# Fitting a minibinder to a mixed surface on AbiGI

The site on the bacterial abortive infection protein AbiGI mixes hydrophobic side chains with acidic loops and exposed backbone. A binder has to cover the nonpolar parts while giving the nearby polar groups something to replace the water they lose. The candidate here is an 89-residue minibinder. None of its variants has been made or assayed, so every structure and binding effect is a prediction.

Target sequence: MNYIAELTDIAREHGGIIETKVAAQRGISKAMLYKLCKANKIQRIVKGQYILPDELEDELLSISRRSAQIVFSHETALFLHGISDRTPFEHTITAPSGCIPSAAIKAECKVYYIKPELFTLGRTEKKTPAGNLVPCYDLERTICDCVRSRNKLGTETFLTALKLYAASPKKDLNKLNSYAKQMRVANVLRQYLEVLL

Starting binder: MIRITFFPIRRVTAKVIEKAVKPVHNFAEESPEPLEIELFVFKDGEIEEPKELEGIEIKGISYDENGNLVYDLEYEGRKVRVRIIRLKN

Here is the predicted structure of the unmutated complex.
Amino acid sequence: MNYIAELTDIAREHGGIIETKVAAQRGISKAMLYKLCKANKIQRIVKGQYILPDELEDELLSISRRSAQIVFSHETALFLHGISDRTPFEHTITAPSGCIPSAAIKAECKVYYIKPELFTLGRTEKKTPAGNLVPCYDLERTICDCVRSRNKLGTETFLTALKLYAASPKKDLNKLNSYAKQMRVANVLRQYLEVLL
Amino acid sequence: MIRITFFPIRRVTAKVIEKAVKPVHNFAEESPEPLEIELFVFKDGEIEEPKELEGIEIKGISYDENGNLVYDLEYEGRKVRVRIIRLKN
């Protein structure tokens, strides 16, 4: 078996990331991955994830593969929707209350929590700058999240997001109102939008 | 200016630069703004200095005031700057 050729195929099929569980399905053991890493044939990103030496790491993809109970939200969702113009210094995720992300995720991300019944509201997928799909809240849910968490966001960031949303041709005010009612932020959101619209 | 940052890599080649430029252009396709892409490289990493990039026009190769290698590129009609930053530690 040509291990590097197989790992190259795995990387190509999985956004540049070689997961230990995927390698095992292809007959490549954890011990072999450890040997190849020690030989500098692959590099470890985090537990269970490797990349080839000349691969660009997609950090958002790496984070998303560590748990099915996280969705990119707030500042990172604003970035993925094109509202902010640079890679956030710290990525932001939402998890359902009672589902505690791993210590590694909490060390790398700012974590927001939401009632489990609201966790899936507005969940979709967005392409990262590297071209991979990751779970992310849609635009309207993201705006509602920003309103809900406005005390944790900078005032300028929060208001800029609302202004750009108000000007966006992609806005869906009916969807926004529906989400805002379910998330109990409709009155606050309406006050801001009345000034902007 | 749209600024996209990639985490450190051990070897910067023509293919690495191409892998950064093309998907980032698509990611930002709804904005007419110039792109700046920051590629960090490990202190002991290698930086090739390719003179050709497949499908991408090189307008200039220079060094910034901090000594970082800079590519001024044009891709699909958009100005793209790639800055290659060697980590100090």

The binder's first strand pairs with the backbone of target Asp85 and Thr87, and its first helix runs past target Leu56, Phe79 and Pro129. Each mutant is compared with the baseline, the best design up to that point.

## The loop after the first strand

Binder Phe7, which only grazes target Glu57 and Glu59, goes to Pro, along with Pro32 to Lys at a position without steady target contact. The pair outperforms the starting design in silico and becomes the baseline. Pro7 rests against both glutamates, Lys32 stays clear of the target, and binder Val16 loses touch with target Asp54. Proline may hold the loop in a shape that fits, although the two substitutions are not separated.

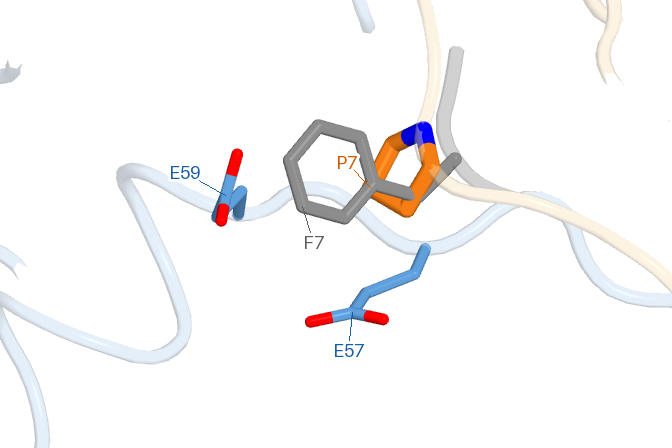
Phe7 to Pro beside target Glu57 and Glu59, with the old side chain gray, the new one orange and target residues blue. Each close-up shows one of several predicted models, with close polar atoms joined by dashes; the text follows the consensus of the predictions, so the two can differ.

## The helix and its neighbors

Binder Phe27 sits among target Phe79, Leu80, Thr128 and Pro129, while binder Leu39, on the second strand, brushes target Leu56. With Phe27 to Tyr and Leu39 to Met, predicted affinity is far lower. Tyr27 keeps Phe79 and Pro129 but loses Leu80 and Thr128, and the backbone hydrogen bond from binder Val24 to target Pro129 disappears. Met39 remains marginal. The altered contacts suggest that the helix is less well seated.

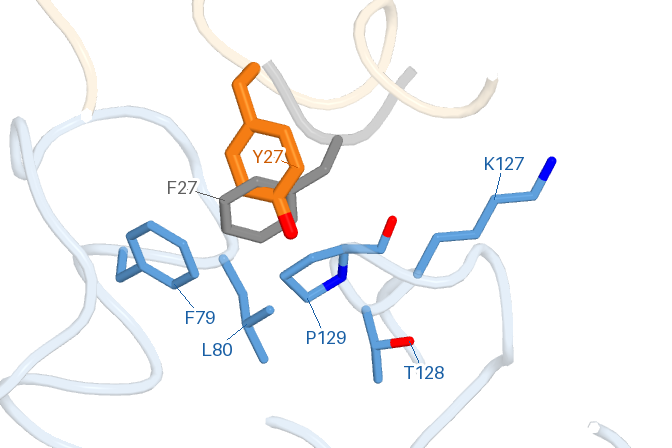
Phe27 to Tyr near target Phe79, Leu80, Lys127, Thr128 and Pro129, with the old binder superimposed on the new pose.

The next mutant carries Phe27 to Tyr alone, in the same pocket. It underperforms, though less severely than the pair, which suggests that Met39 adds to that loss. Tyr27 hydrogen-bonds to the backbone of target Phe79 and keeps Leu80 and Pro129, but lets go of Thr128; binder Leu39 moves against target Leu56. The new bond probably does not repay the cost of fitting a hydroxyl into largely nonpolar surroundings.

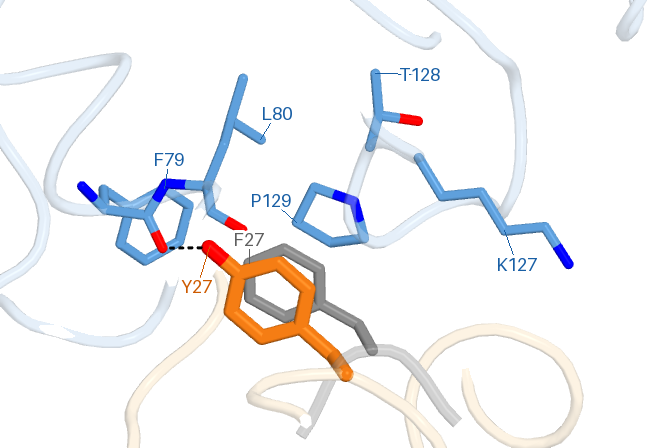
Phe27 to Tyr among target Phe79, Leu80, Lys127, Thr128 and Pro129.

Earlier in the helix, binder Val16 leans on target Leu56. Changing Val16 to Trp is computed to be strongly unfavorable. The indole still touches Leu56 and finds no new partner, while binder Phe27 gains target Lys127. These contacts do not explain the loss, though so large a ring may be hard to accommodate.

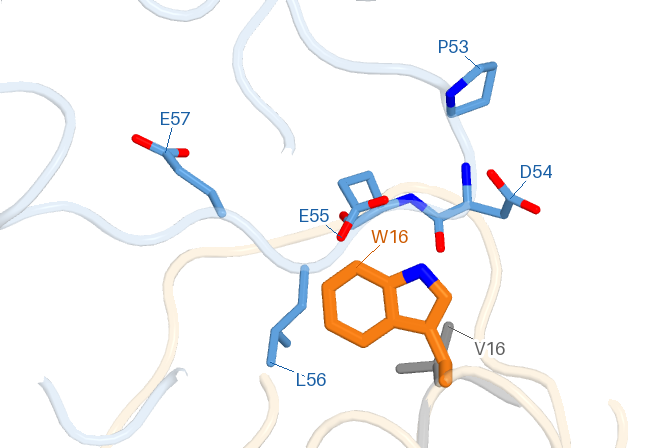
Val16 to Trp beside target Pro53, Asp54, Glu55, Leu56 and Glu57.

Binder Pro23, which touches target Ala130, changes to Ala, together with Glu33 to Leu at a position with no steady contact in the baseline. The modelled interaction gets stronger, and both substitutions are carried forward. Ala23 keeps Ala130 and Leu33 stays off the target. Binder Phe6 now reaches target Pro129 and Ala130, and binder Pro8 gains a backbone hydrogen bond to target Gln43, while Val16 and Val24 lose their hold on target Leu56 and Pro129, respectively. Removing a proline restores a backbone NH and may let the helix settle differently, but either substitution could be responsible.

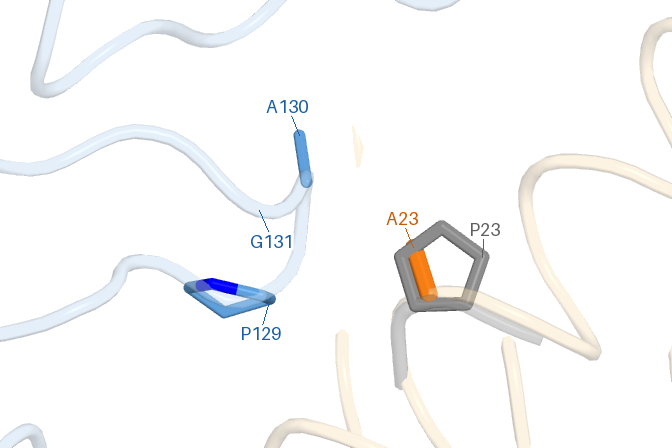
Pro23 to Ala next to target Pro129, Ala130 and Gly131.

## The first strand and the acidic loop

Binder Pro7 lies against target Glu57 and Glu59. For Pro7 to Tyr, the predicted effect is negative. Tyrosine touches the same glutamates, but binder Pro8 and Arg10 lose their backbone hydrogen bonds to target Gln43. This fits the idea that proline shapes the loop in a way that an aromatic residue does not.

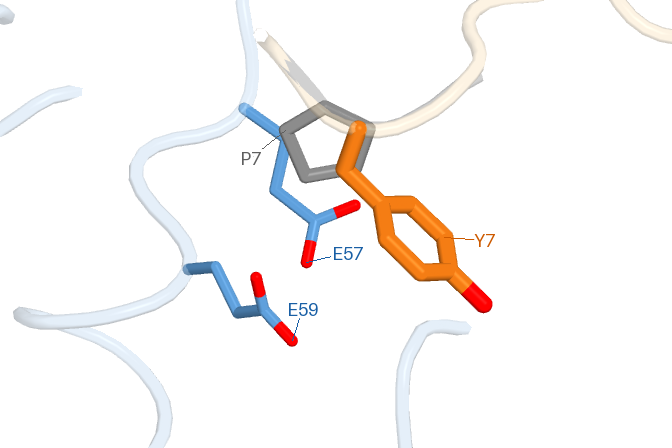
Pro7 to Tyr beside target Glu57 and Glu59.

Binder Arg11 makes a backbone hydrogen bond with target Pro53 and a salt bridge with Asp54. Arg11 to Lys leaves predicted affinity about the same, so the baseline stands. Lys11 keeps the backbone bond and still touches Asp54, without the salt bridge. Binder Val16 regains target Leu56, and Arg10 loses its bond to target Gln43. The ion pair seems to be worth little, perhaps because water competes for it.

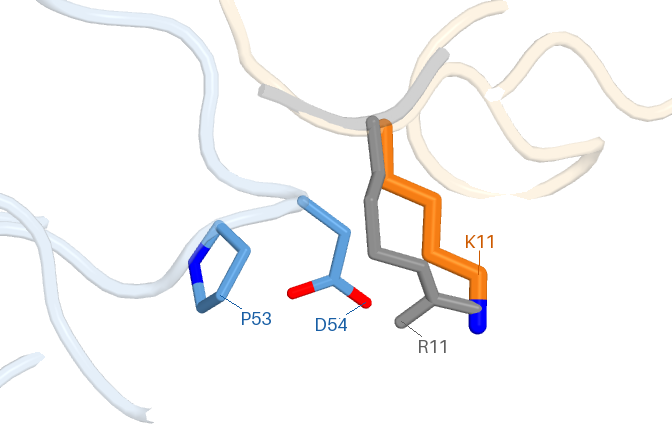
Arg11 to Lys near target Pro53 and Asp54.

On the first strand, binder Phe6 spans target Leu56, Pro129 and Ala130. The Phe6 to Leu mutant underperforms in silico. Leucine only skims Leu56, and the following loop loses its hydrogen bonds from Pro8 and Arg10 to target Gln43 and from Arg10 to target Pro53. The ring's reach is probably needed to join these two parts of the target.

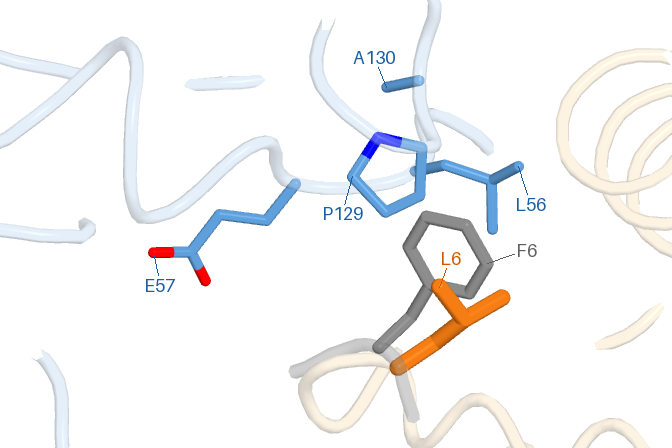
Phe6 to Leu among target Leu56, Glu57, Pro129 and Ala130.

## The end of the helix

Ala23 to Tyr and Phe27 to Ile alter the binder residue that touches target Ala130 and the one that contacts Phe79, Leu80, Thr128 and Pro129. The modelled interaction gets much weaker. Tyr23 spreads over Pro129, Ala130 and Gly131, but Ile27 misses Phe79 and Leu80. Binder Ile9 gains target Asp54 and Glu55, while the first strand loses its hydrogen bonds from Arg3 to target Asp85 and from Thr5 to target Thr87. Moving bulk along the helix may tilt the binder, though the blame cannot be divided.

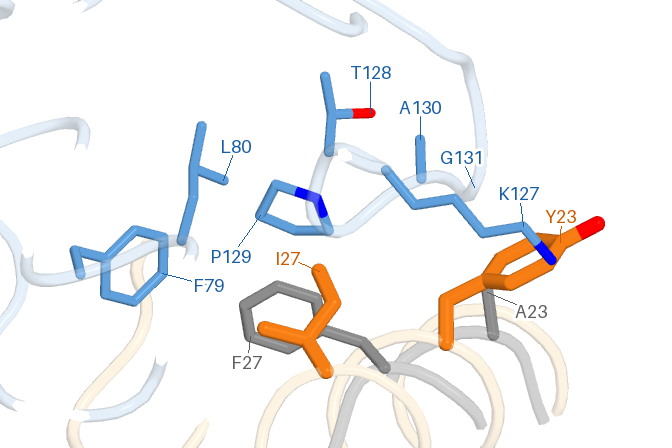
Phe27 to Ile and Ala23 to Tyr, with target Phe79, Leu80 and Lys127 through Gly131.

Binder Ala28, just past the helix, has no steady contact with the target. Ala28 to Arg is computed to be favorable and joins the baseline. The arginine hydrogen-bonds to the backbone of target Phe79 and Ser84, lies against Gly82 and forms a salt bridge with Asp85, while binder Pro8 loses its bond to target Gln43. A guanidinium group can donate hydrogen bonds in several directions, which likely suits this cluster of carbonyls and a carboxylate.

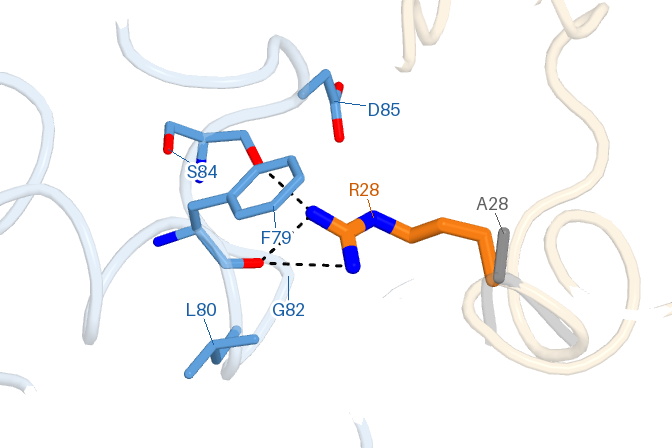
Ala28 to Arg near target Phe79, Leu80, Gly82, Ser84 and Asp85.

## The strand pairing and the central pocket

Binder Arg3 pairs with the backbone of target Asp85 and Thr87 and sits against Arg86, a like charge. Arg3 to Tyr is combined with Arg11 to Met, at the binder position that meets target Pro53 and Asp54. The predicted effect is neutral, and neither is kept. Tyr3 preserves the pairing, touches Arg86 without the repulsion and adds a backbone hydrogen bond to Thr87. Met11 keeps its contacts apart from the salt bridge. Both positions may work mainly through backbone, or a gain and a loss may cancel.

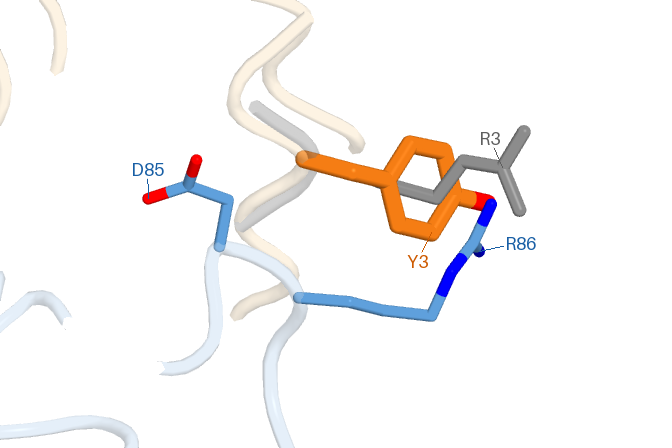
Arg3 to Tyr beside target Asp85 and Arg86.

Binder Lys19 forms a salt bridge with target Glu55 and touches Leu56, and Phe27 now contacts target Lys127 as well as Phe79, Leu80, Thr128 and Pro129. Lys19 to Arg with Phe27 to Leu gives lower predicted affinity. Arg19 keeps the salt bridge but leaves Leu56, which binder Val16 picks up. Leu27 retains only Pro129, and binder Thr5 no longer rests on target Thr87. An underfilled pocket is a plausible cause, though Arg19 may contribute.

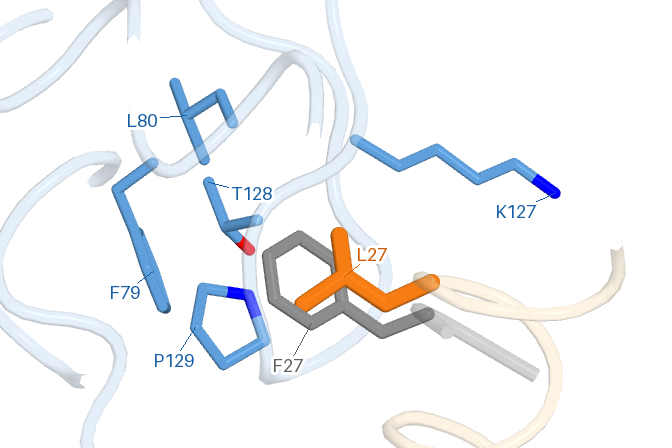
Phe27 to Leu among target Phe79, Leu80, Lys127, Thr128 and Pro129.

Arg3 to Tyr, beside target Arg86, is next paired with Arg11 to Lys, beside target Asp54. This mutant is level with the baseline in silico and is not retained. Tyr3 again keeps the pairing and adds the bond to Thr87, and Lys11 again lacks the salt bridge. Since Lys11 alone made little difference earlier, relieving the like charge at position 3 probably offers little too.

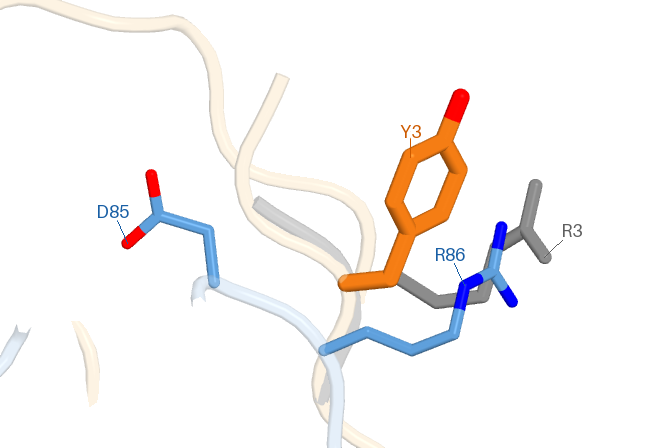
Arg3 to Tyr next to target Asp85 and Arg86.

## Around target Phe79 and Asp85

Binder Arg28 engages target Phe79, Gly82, Ser84 and Asp85, and binder Phe42 touches target Gln43. Arg28 to Lys with Phe42 to Lys is computed to be unfavorable. Lys28 keeps the salt bridge and the Ser84 hydrogen bond but loses Phe79 and Gly82, while Lys42 still meets Gln43. Charge alone may not replace the broad guanidinium group, although the effect of Lys42 is not isolated.

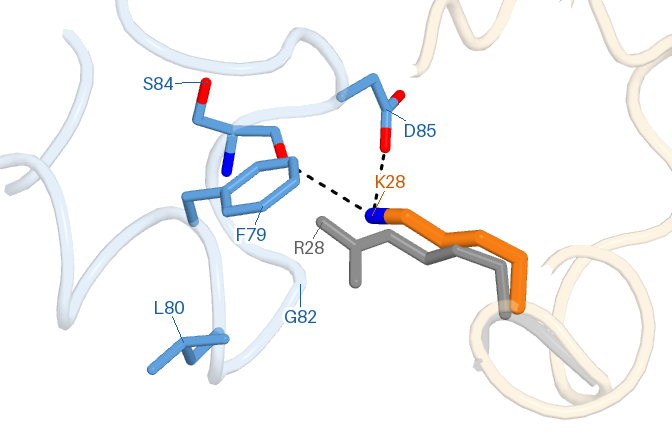
Arg28 to Lys near target Phe79, Leu80, Gly82, Ser84 and Asp85.

Phe27 to Tyr returns with Arg28 now next door, replacing the ring that contacts target Phe79, Leu80, Lys127, Thr128 and Pro129. Once more, predicted affinity is lower. Tyr27 hydrogen-bonds to the Phe79 backbone but nestles only against Thr128 and Pro129. Binder Phe6 loses target Pro129, and Arg10 loses target Pro53. The hydroxyl again appears to disturb the fit.

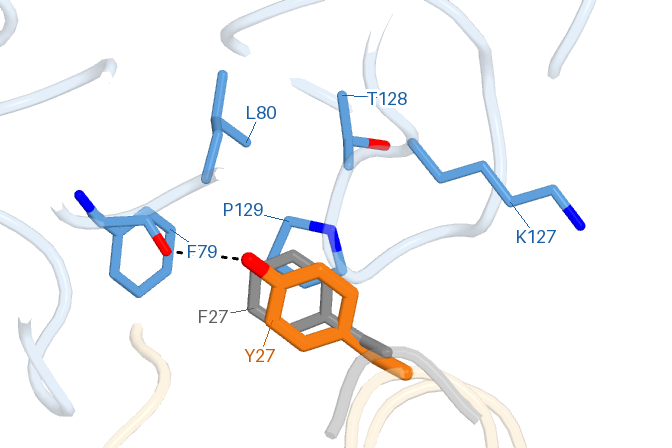
Phe27 to Tyr with target Phe79, Leu80, Lys127, Thr128 and Pro129.

Binder Ile2 lies against target Asp85, the salt-bridge partner of Arg28. With Ile2 to Met and Arg28 to Lys, the predicted effect is strongly negative. Met2 still touches Asp85, but Lys28 keeps only its hydrogen bond to target Ser84, and binder Thr5 no longer rests on target Thr87. Losing the salt bridge as well as Phe79 and Gly82 could explain the larger drop, and Met2 may play a part.

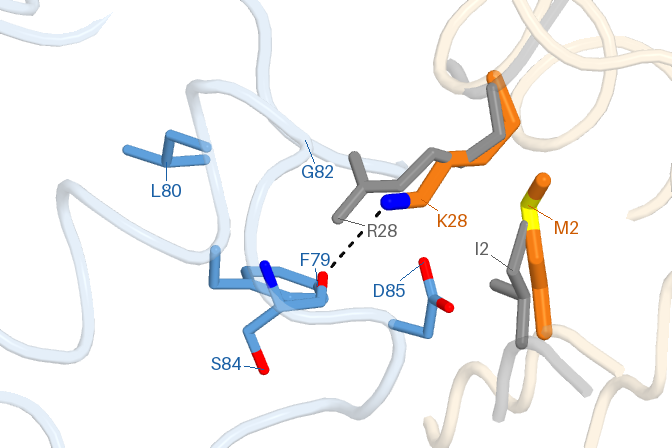
Arg28 to Lys and Ile2 to Met, with target Phe79, Leu80, Gly82, Ser84 and Asp85.

## What the site asks of a binder

The best design carries Phe7 to Pro, Pro23 to Ala, Ala28 to Arg, Pro32 to Lys and Glu33 to Leu. It far outperforms the starting binder in silico, and its interface is predicted with confidence.

Final binder: MIRITFPPIRRVTAKVIEKAVKAVHNFREESKLPLEIELFVFKDGEIEEPKELEGIEIKGISYDENGNLVYDLEYEGRKVRVRIIRLKN

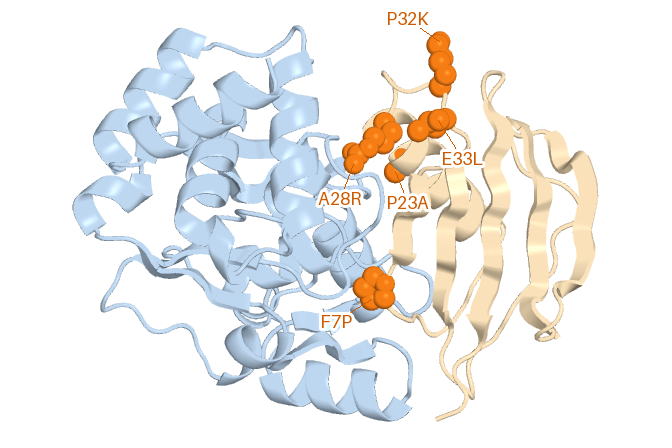
The final complex, with the target pale blue, the binder pale orange and side chains that differ from the start as orange spheres.

The predictions favor phenylalanine at binder position 27, between target Phe79, Leu80 and Pro129, and at position 6, spanning target Leu56, Pro129 and Ala130. They favor arginine at 28 for target Asp85 and the nearby backbone, and proline at 7 beside target Glu57 and Glu59. Small residues appear to suit 16 and 23, though the evidence at 23 comes from paired substitutions. Positions 3 and 11 accept the side chains tried while keeping their backbone hydrogen bonds.

The models argue against tyrosine at 7 or 27, tryptophan at 16 and leucine at 6. Less directly, they disfavor aliphatic residues at 27, lysine at 28, and changes that loosen the first strand's pairing with target Asp85 and Thr87.